# Minibinder variants against a Caudoviricetes immunity repressor

The target was an immunity repressor from Caudoviricetes: MHETLISVMQRNNEVPQPWHKAMLKQGLTNPRTGEPSYNALAKEAGLHTTTVVRLITGRADPRLVERQTLERVAEALSVPLKKVTEWLGESWDATAPPYTPPTGSEVLTSRQRKVLDDLIRTFISDVKYGPGNEESNPRLT

The starting minibinder was: SKESRERVRRVEKRLAELKASIDAAIANPKSPAQRERLEEVLDTFLVIKSNVNEDVGKDPDGYTEALEQKAFADLEKAEKALEAA

Predicted structure:
Amino acid sequence: MHETLISVMQRNNEVPQPWHKAMLKQGLTNPRTGEPSYNALAKEAGLHTTTVVRLITGRADPRLVERQTLERVAEALSVPLKKVTEWLGESWDATAPPYTPPTGSEVLTSRQRKVLDDLIRTFISDVKYGPGNEESNPRLT
Amino acid sequence: SKESRERVRRVEKRLAELKASIDAAIANPKSPAQRERLEEVLDTFLVIKSNVNEDVGKDPDGYTEALEQKAFADLEKAEKALEAA
């Protein structure tokens, strides 16, 4: 009775894609619920659970993550290291809160921030208008 | 045992309550800096929840008073972090 409601809440927001699918494929799940488990991945990779959570949720700074950590995760998921690094580099979520620059970004020059802003605007335009809107932007071609 | 299952129920209730509080705060962050702090609280919560699920999954009838006390201590720290965020 009480476990039904809590179990549903636990399943709804645990592990995001593409990690969710990869962990299911490797059986890295909680045996009671069948859902992907951060502890199971951490144990298989020989890492602390906090390390795995921060990596998957995008709070780990990629520049500070040791290569061995990424290699252990890739091995545990039976995927190439390149795939893991791609997931970390393309990890965005349409339901995520607004993008905020990383801690330490106040050291960036105005020129660097402008380049980032322009790139961000380009990605937003691709999402909003699709690839076929180039003709409304004559300076780009 | 009955006592073990009751301990699990208490911990799971506290987890659900904390998650609801974190979600409410994240829905209306006061600033980008506060949102980052709230997301760190959420990450801490996810670790605590994963640890509790692991401990319960090993033996639901063996969830000890020591495990419950550990979970409550971790949850108290996360609750304080939420208040300070």

All structures and outcomes described here were predicted by computation and remain unverified by experiment.

## 1. p.Asp43Val + p.Asn53Leu

The first step changed two residues in the binder's second helix. Asp43 lay against target Val53, Thr57 and Arg59, hydrogen-bonding to the threonine and forming a salt bridge with the arginine. Binder Asn53 hydrogen-bonded through its backbone to target Asn30.

Predicted target engagement improved relative to the start, and this variant became the running best. Binder Val43 rested on target Val53 and Arg59, while Leu53 kept the backbone bond. A small nonpolar side chain may have suited the target's valine, but neither substitution could be credited alone.

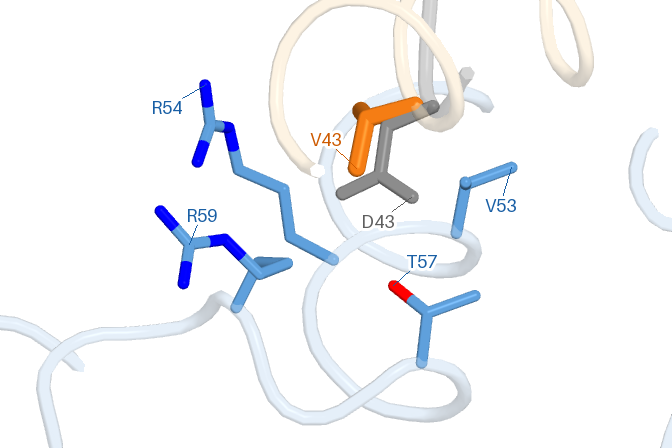
Here is p.Asp43Val, old side chain gray and new one orange, with target Val53, Arg54, Thr57 and Arg59 in blue. Only one of the repeated predictions is pictured each time, with dashes for its possible hydrogen bonds; some don't hold up in repeat predictions, and the text doesn't count them.

## 2. p.Leu53Asp

Binder Leu53, with its backbone bond to target Asn30, next became aspartate. Once this was introduced, the design was predicted to be neither a tighter nor a weaker binder, so leucine stayed.

The bond survived, as a main-chain interaction can when the side chain changes. Binder Asn51 lost its own backbone bond to target Asn39, at no evident cost.

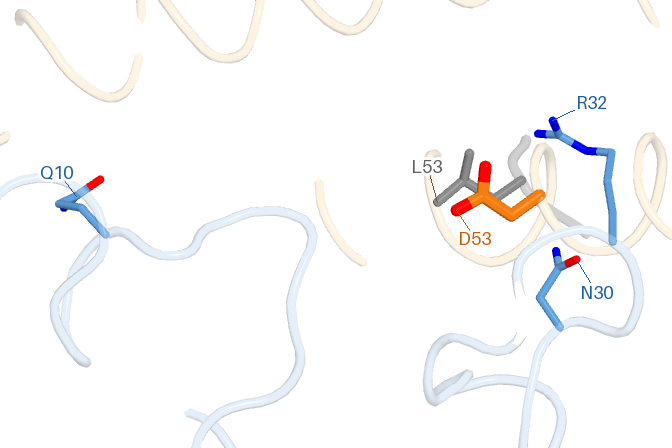
This is p.Leu53Asp beside target Gln10, Asn30 and Arg32.

## 3. p.Glu39Leu

Binder Glu39 leaned on target Arg59 and paired with its charge. Benchmarked against the running best, the leucine variant ranked far lower for predicted binding and was dropped.

It could not be placed reliably on the target. Leucine cannot form a salt bridge, so the lost charge pairing may have mattered in this background.

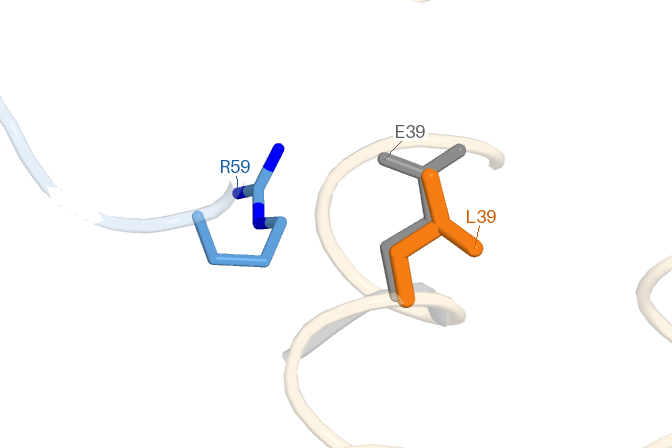
The p.Glu39Leu variant is laid onto the earlier design's pose, beside target Arg59.

## 4. p.Val43Trp

Binder Val43, resting on target Val53 and Arg59, was exchanged for tryptophan. With that in place, the binder was predicted to hold the target far more loosely, and valine was retained.

No dependable arrangement of the complex emerged. The likely trouble was size, with a bulky double ring occupying a spot that had accommodated valine.

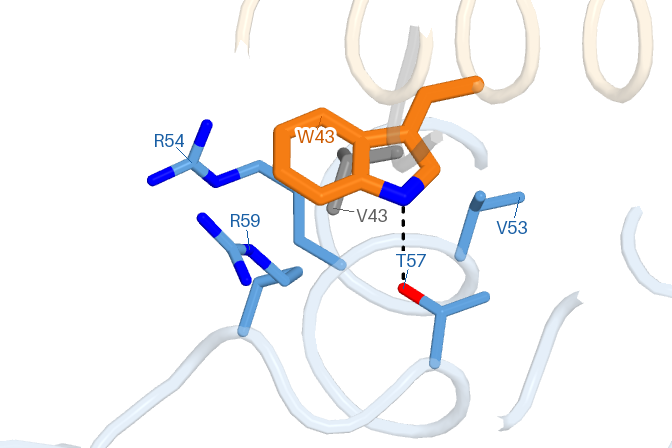
Target Val53, Arg54, Thr57 and Arg59 are drawn around p.Val43Trp.

## 5. p.Pro60Tyr

Out in a binder loop, Pro60 touched target Arg32. Judged against the running best, tyrosine there conferred essentially no change in predicted binding and was not kept.

Tyr60 touched the same arginine. Aromatic rings can stack favorably on arginine, but this one apparently offered little beyond what proline supplied.

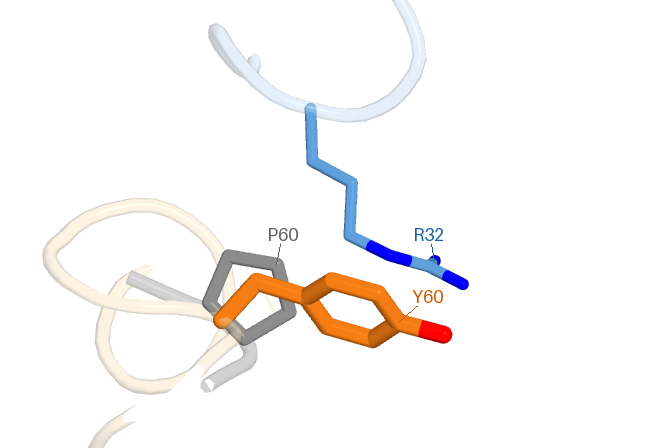
Here p.Pro60Tyr appears with target Arg32, the old binder laid onto the new pose.

## 6. p.Leu18Phe

Leu18, in the binder's first helix, had no consistent contact with the target. The computed affinity of the phenylalanine variant came out about even with the running best, which stood.

Phe18 made no lasting contact either, yet the binder shifted. Its Ser50 gained contact with target Tyr38, while its Glu54 lost a hydrogen bond to target Asn39 and a salt bridge to target Lys43. These changes may have been minor, or may have offset one another.

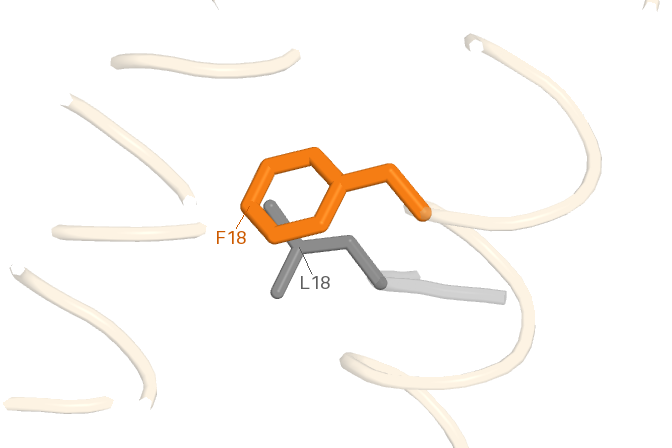
This view shows p.Leu18Phe, with no target residue near enough to draw.

## 7. p.Leu42Asn

Back in the second helix, binder Leu42 also lacked a regular partner on the target. The effect of asparagine there was improved predicted engagement, and the variant became the running best.

Asn42 found no partner of its own, and binder Glu39 lost its salt bridge to target Arg59 while still touching it. The contacts did not explain the gain.

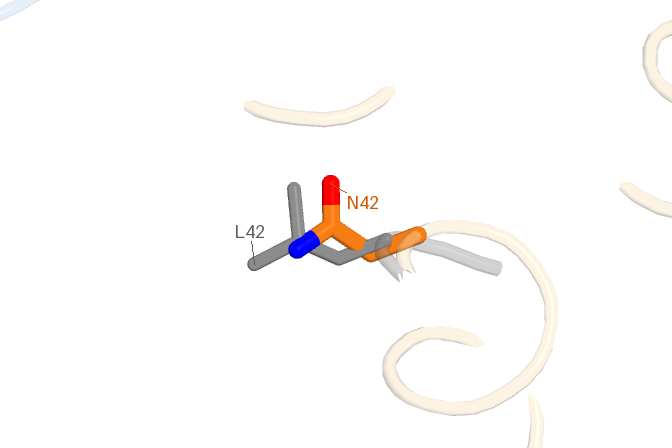
Here is p.Leu42Asn, with no target residue within drawing distance.

## 8. p.Ser50Arg + p.Glu54Val

Binder Ser50 hydrogen-bonded to the backbone and side chain of target Asn39. Binder Glu54 touched and hydrogen-bonded to that asparagine too, and paired with target Lys43. Once arginine and valine replaced them, the design became a far weaker predicted binder and was set aside.

Its position on the target was uncertain. A long arginine may not have fitted where serine had, although the valine could have shared the blame.

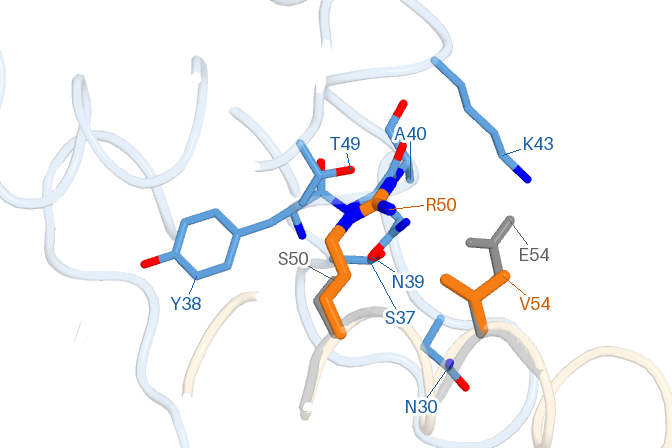
The p.Ser50Arg + p.Glu54Val variant is laid onto the earlier design's pose, near target residues including Tyr38, Asn39 and Lys43.

## 9. p.Phe45Leu + p.Leu46Phe

Two binder neighbors traded side chains: Phe45, which had no stable target contact, and Leu46, which sat against target Val53. The variant ranked far below the running best for predicted binding and went no further.

The binder moved, and its Phe46 met target Asn13 instead of Val53. Binder Lys49 also reached Asn13, while Leu45 stayed uninvolved. Perhaps the ring fitted leucine's site poorly, but this step did not separate the two substitutions.

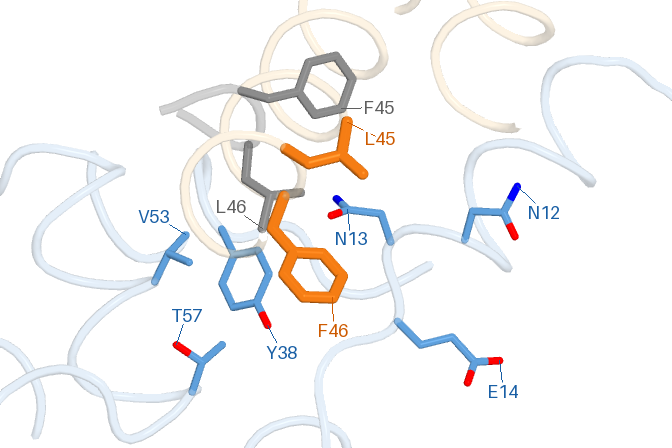
This is p.Phe45Leu + p.Leu46Phe among target residues including Asn13, Glu14, Tyr38 and Val53.

## 10. p.Leu46Gly

Binder Leu46, the partner of target Val53, was then changed alone. With glycine there, the binder was expected to bind far more loosely, so leucine remained.

No trustworthy pose was found. Glycine removes the nonpolar side chain and tends to destabilize helices, and either effect could have accounted for the loss.

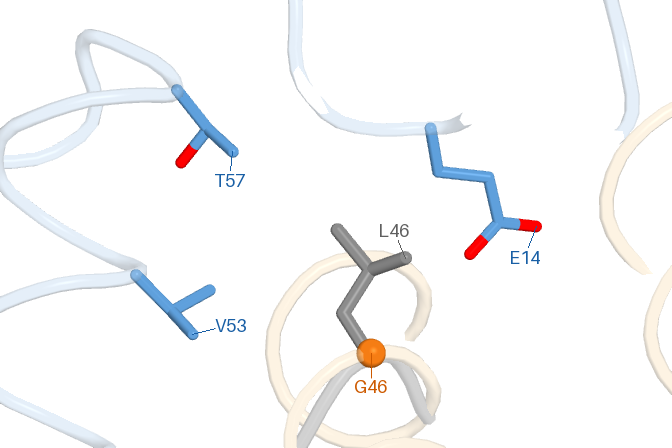
The p.Leu46Gly variant is laid onto the earlier design's pose, with target Glu14, Val53 and Thr57.

## 11. p.Leu53Val

This step returned to binder Leu53, whose backbone bonded to target Asn30. Judged against the running best, valine conferred diminished predicted binding and was rejected.

The new residue kept the bond and even added packing against Asn30, so lost contact was not the explanation. Valine branches close to the backbone, which may have suited this stretch of helix less well.

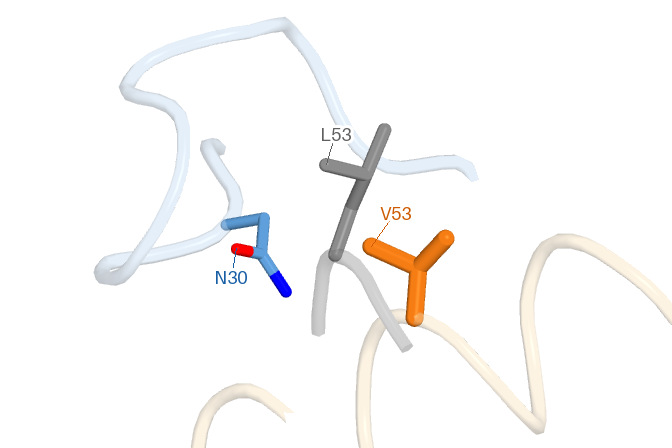
Target Asn30 is shown next to p.Leu53Val.

## 12. p.Glu12Met + p.Glu39Asp

Binder Glu12, in the first helix, formed a salt bridge with target Arg32, and binder Glu39 touched target Arg59. The double variant's modelled affinity came out roughly even, leaving the running best unchanged.

Met12 settled against target Val8, Met9 and Asn12, and Asp39 formed a salt bridge with Arg59. Binder Lys49 reached target Asn12, and binder Leu53 and Val56 reached Met9, with Val56 leaving Arg32. The new contacts may simply have compensated for those given up.

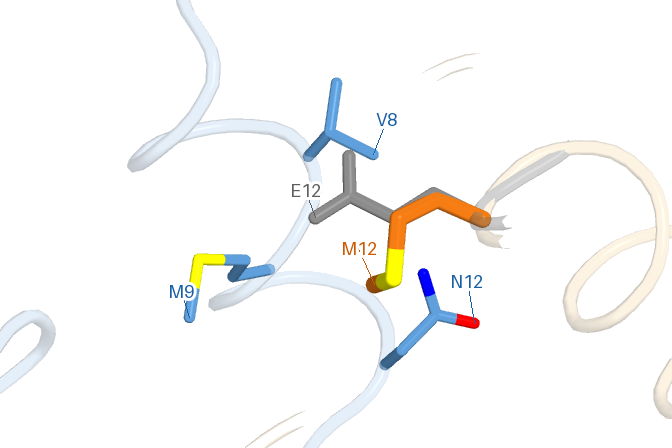
Here is p.Glu12Met with target Val8, Met9 and Asn12, the old binder laid onto the new pose.

## 13. p.Val43Met

Binder Val43, still against target Val53 and Arg59, became methionine. Predicted engagement was sharply reduced relative to the running best, and valine stayed.

Met43 touched target Arg54 and Arg59 but no longer Val53. Together with the tryptophan result, this suggested that being nonpolar was not enough here: the side chain also had to be compact.

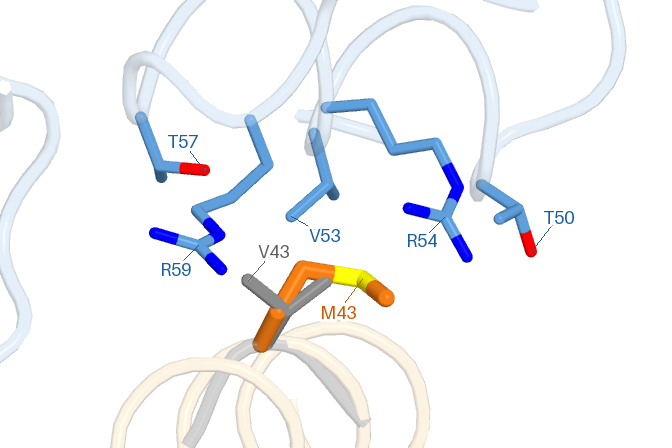
With the old binder laid onto the new pose, p.Val43Met appears among target Thr50, Val53, Arg54, Thr57 and Arg59.

## 14. p.Phe45Tyr + p.Glu54Asn

Binder Phe45 had no persistent target contact, whereas Glu54 engaged target Asn39 and Lys43. Once both substitutions were introduced, the binder was predicted to be about as tight as before, and neither was carried forward.

Tyr45 remained without a partner. Asn54 still touched Asn39 but made neither the hydrogen bond nor the salt bridge. Those bonds seemed dispensable, unless the tyrosine was compensating.

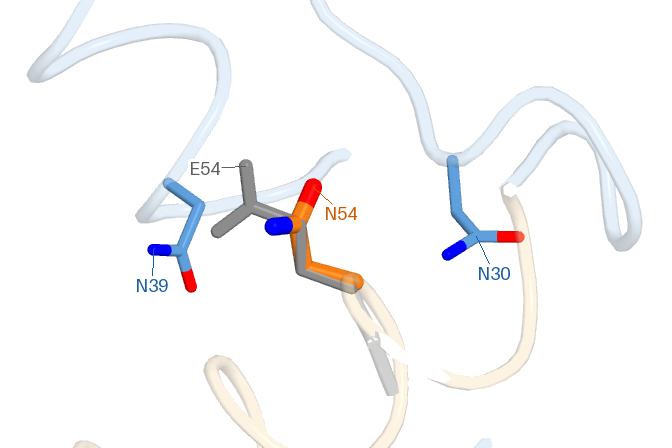
This view shows p.Glu54Asn with target Asn30 and Asn39, the old binder laid onto the new pose.

## 15. p.Lys19Leu + p.Ser50Asn

Binder Lys19, in the first helix, formed a salt bridge with target Glu14, and binder Ser50 hydrogen-bonded to target Asn39. Benchmarked against the running best, this variant ranked lower for predicted binding and was discarded.

The pose changed. Leu19 lay against target Met9 and Arg11, while Asn50 touched target Tyr38 and Asn39 and bonded to the tyrosine's backbone. The cost could have come from losing the serine's bonds, the salt bridge, or both.

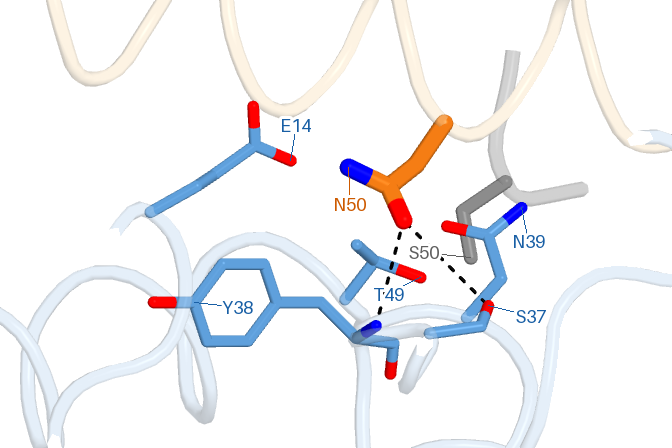
Target Glu14, Ser37, Tyr38, Asn39 and Thr49 are drawn around p.Ser50Asn.

## 16. p.Glu12Gln + p.Leu46His

Binder Glu12 paired with target Arg32, and binder Leu46 pressed against target Val53. With glutamine and histidine in their places, the binder was predicted to bind much more loosely, and the pair was not adopted.

Gln12 had no regular contact, and binder Val56 also left Arg32. His46 touched target Tyr38 and Val53, but a polar ring may have been a poor stand-in for leucine. That fitted the other results at position 46, though the losses at Arg32 could also have contributed.

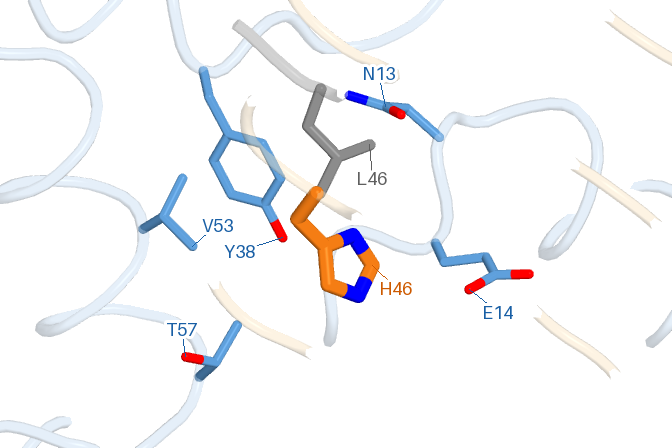
Here p.Leu46His appears with target Asn13, Glu14, Tyr38, Val53 and Thr57.

## 17. p.Glu54Asn

Binder Glu54, hydrogen-bonded to target Asn39 and paired with target Lys43, now became asparagine on its own. This conferred no appreciable change in predicted binding, so the running best kept glutamate.

Asn54 again merely touched Asn39. With no accompanying substitution, this was cleaner evidence that the glutamate's bonds added little, perhaps because water competed for those polar groups.

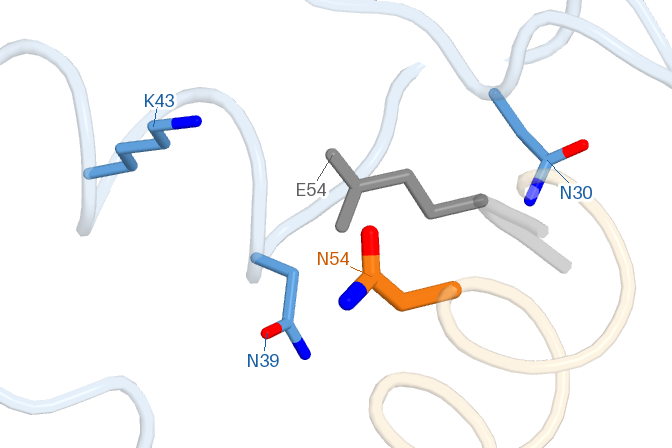
This is p.Glu54Asn beside target Asn30, Asn39 and Lys43.

## 18. p.Glu39Leu

Binder Glu39, which in the running best touched target Arg59 without a salt bridge, was again changed to leucine. The variant's predicted affinity came out ahead, and it became the running best.

Leu39 lay against Arg59, and binder Leu46 gained contact with target Tyr38. The same substitution had fared very badly in step 3, and the two backgrounds differed only by p.Leu42Asn. Plausibly, with the salt bridge already gone, leucine sacrificed little and could rest on the arginine's hydrocarbon stem.

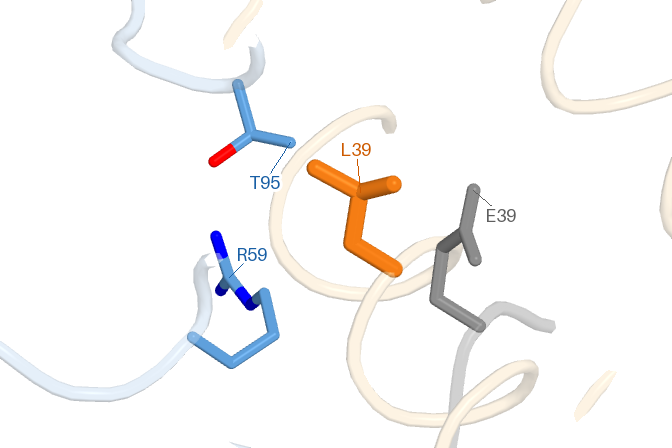
Target Arg59 and Thr95 are shown with p.Glu39Leu.

## What the predictions favored

The best design overall carried p.Glu39Leu + p.Leu42Asn + p.Asp43Val + p.Asn53Leu. It ranked far above the start for predicted binding, and its interface was modelled with confidence.

Its sequence was: SKESRERVRRVEKRLAELKASIDAAIANPKSPAQRERLLEVNVTFLVIKSNVLEDVGKDPDGYTEALEQKAFADLEKAEKALEAA

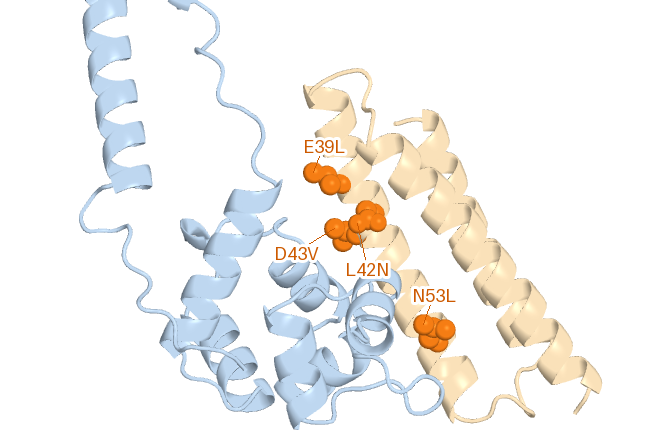
The whole final complex is shown with the target pale blue, the binder pale orange and the side chains that differ from the start as orange spheres.

So what did this target want? The predictions favored an interface carried by the binder's second helix, with a closely fitted nonpolar center. Binder Val43, Leu46 and the untested Val47 gathered around target Val53. A compact valine did best at position 43, and leucine at 46.

Beside that center, the predictions favored keeping the small, polar binder Ser50 bonded to target Asn39, although it was never changed alone. Binder position 53 held target Asn30 through its backbone and accepted leucine or aspartate, while position 54 accepted glutamate or asparagine. Toward the helix's other end, binder Leu39 was favored only alongside Asn42. Charge pairing persisted there in the final design, with binder Glu36 bridging to target Arg59, and binder Glu40 to target Arg54 and Arg59.

The binder substitutions to avoid, by these predictions, were long or bulky side chains at 43, glycine at 46 and valine at 53. Rings at 46 and larger residues at 50 were also suspect, on the evidence of paired substitutions only.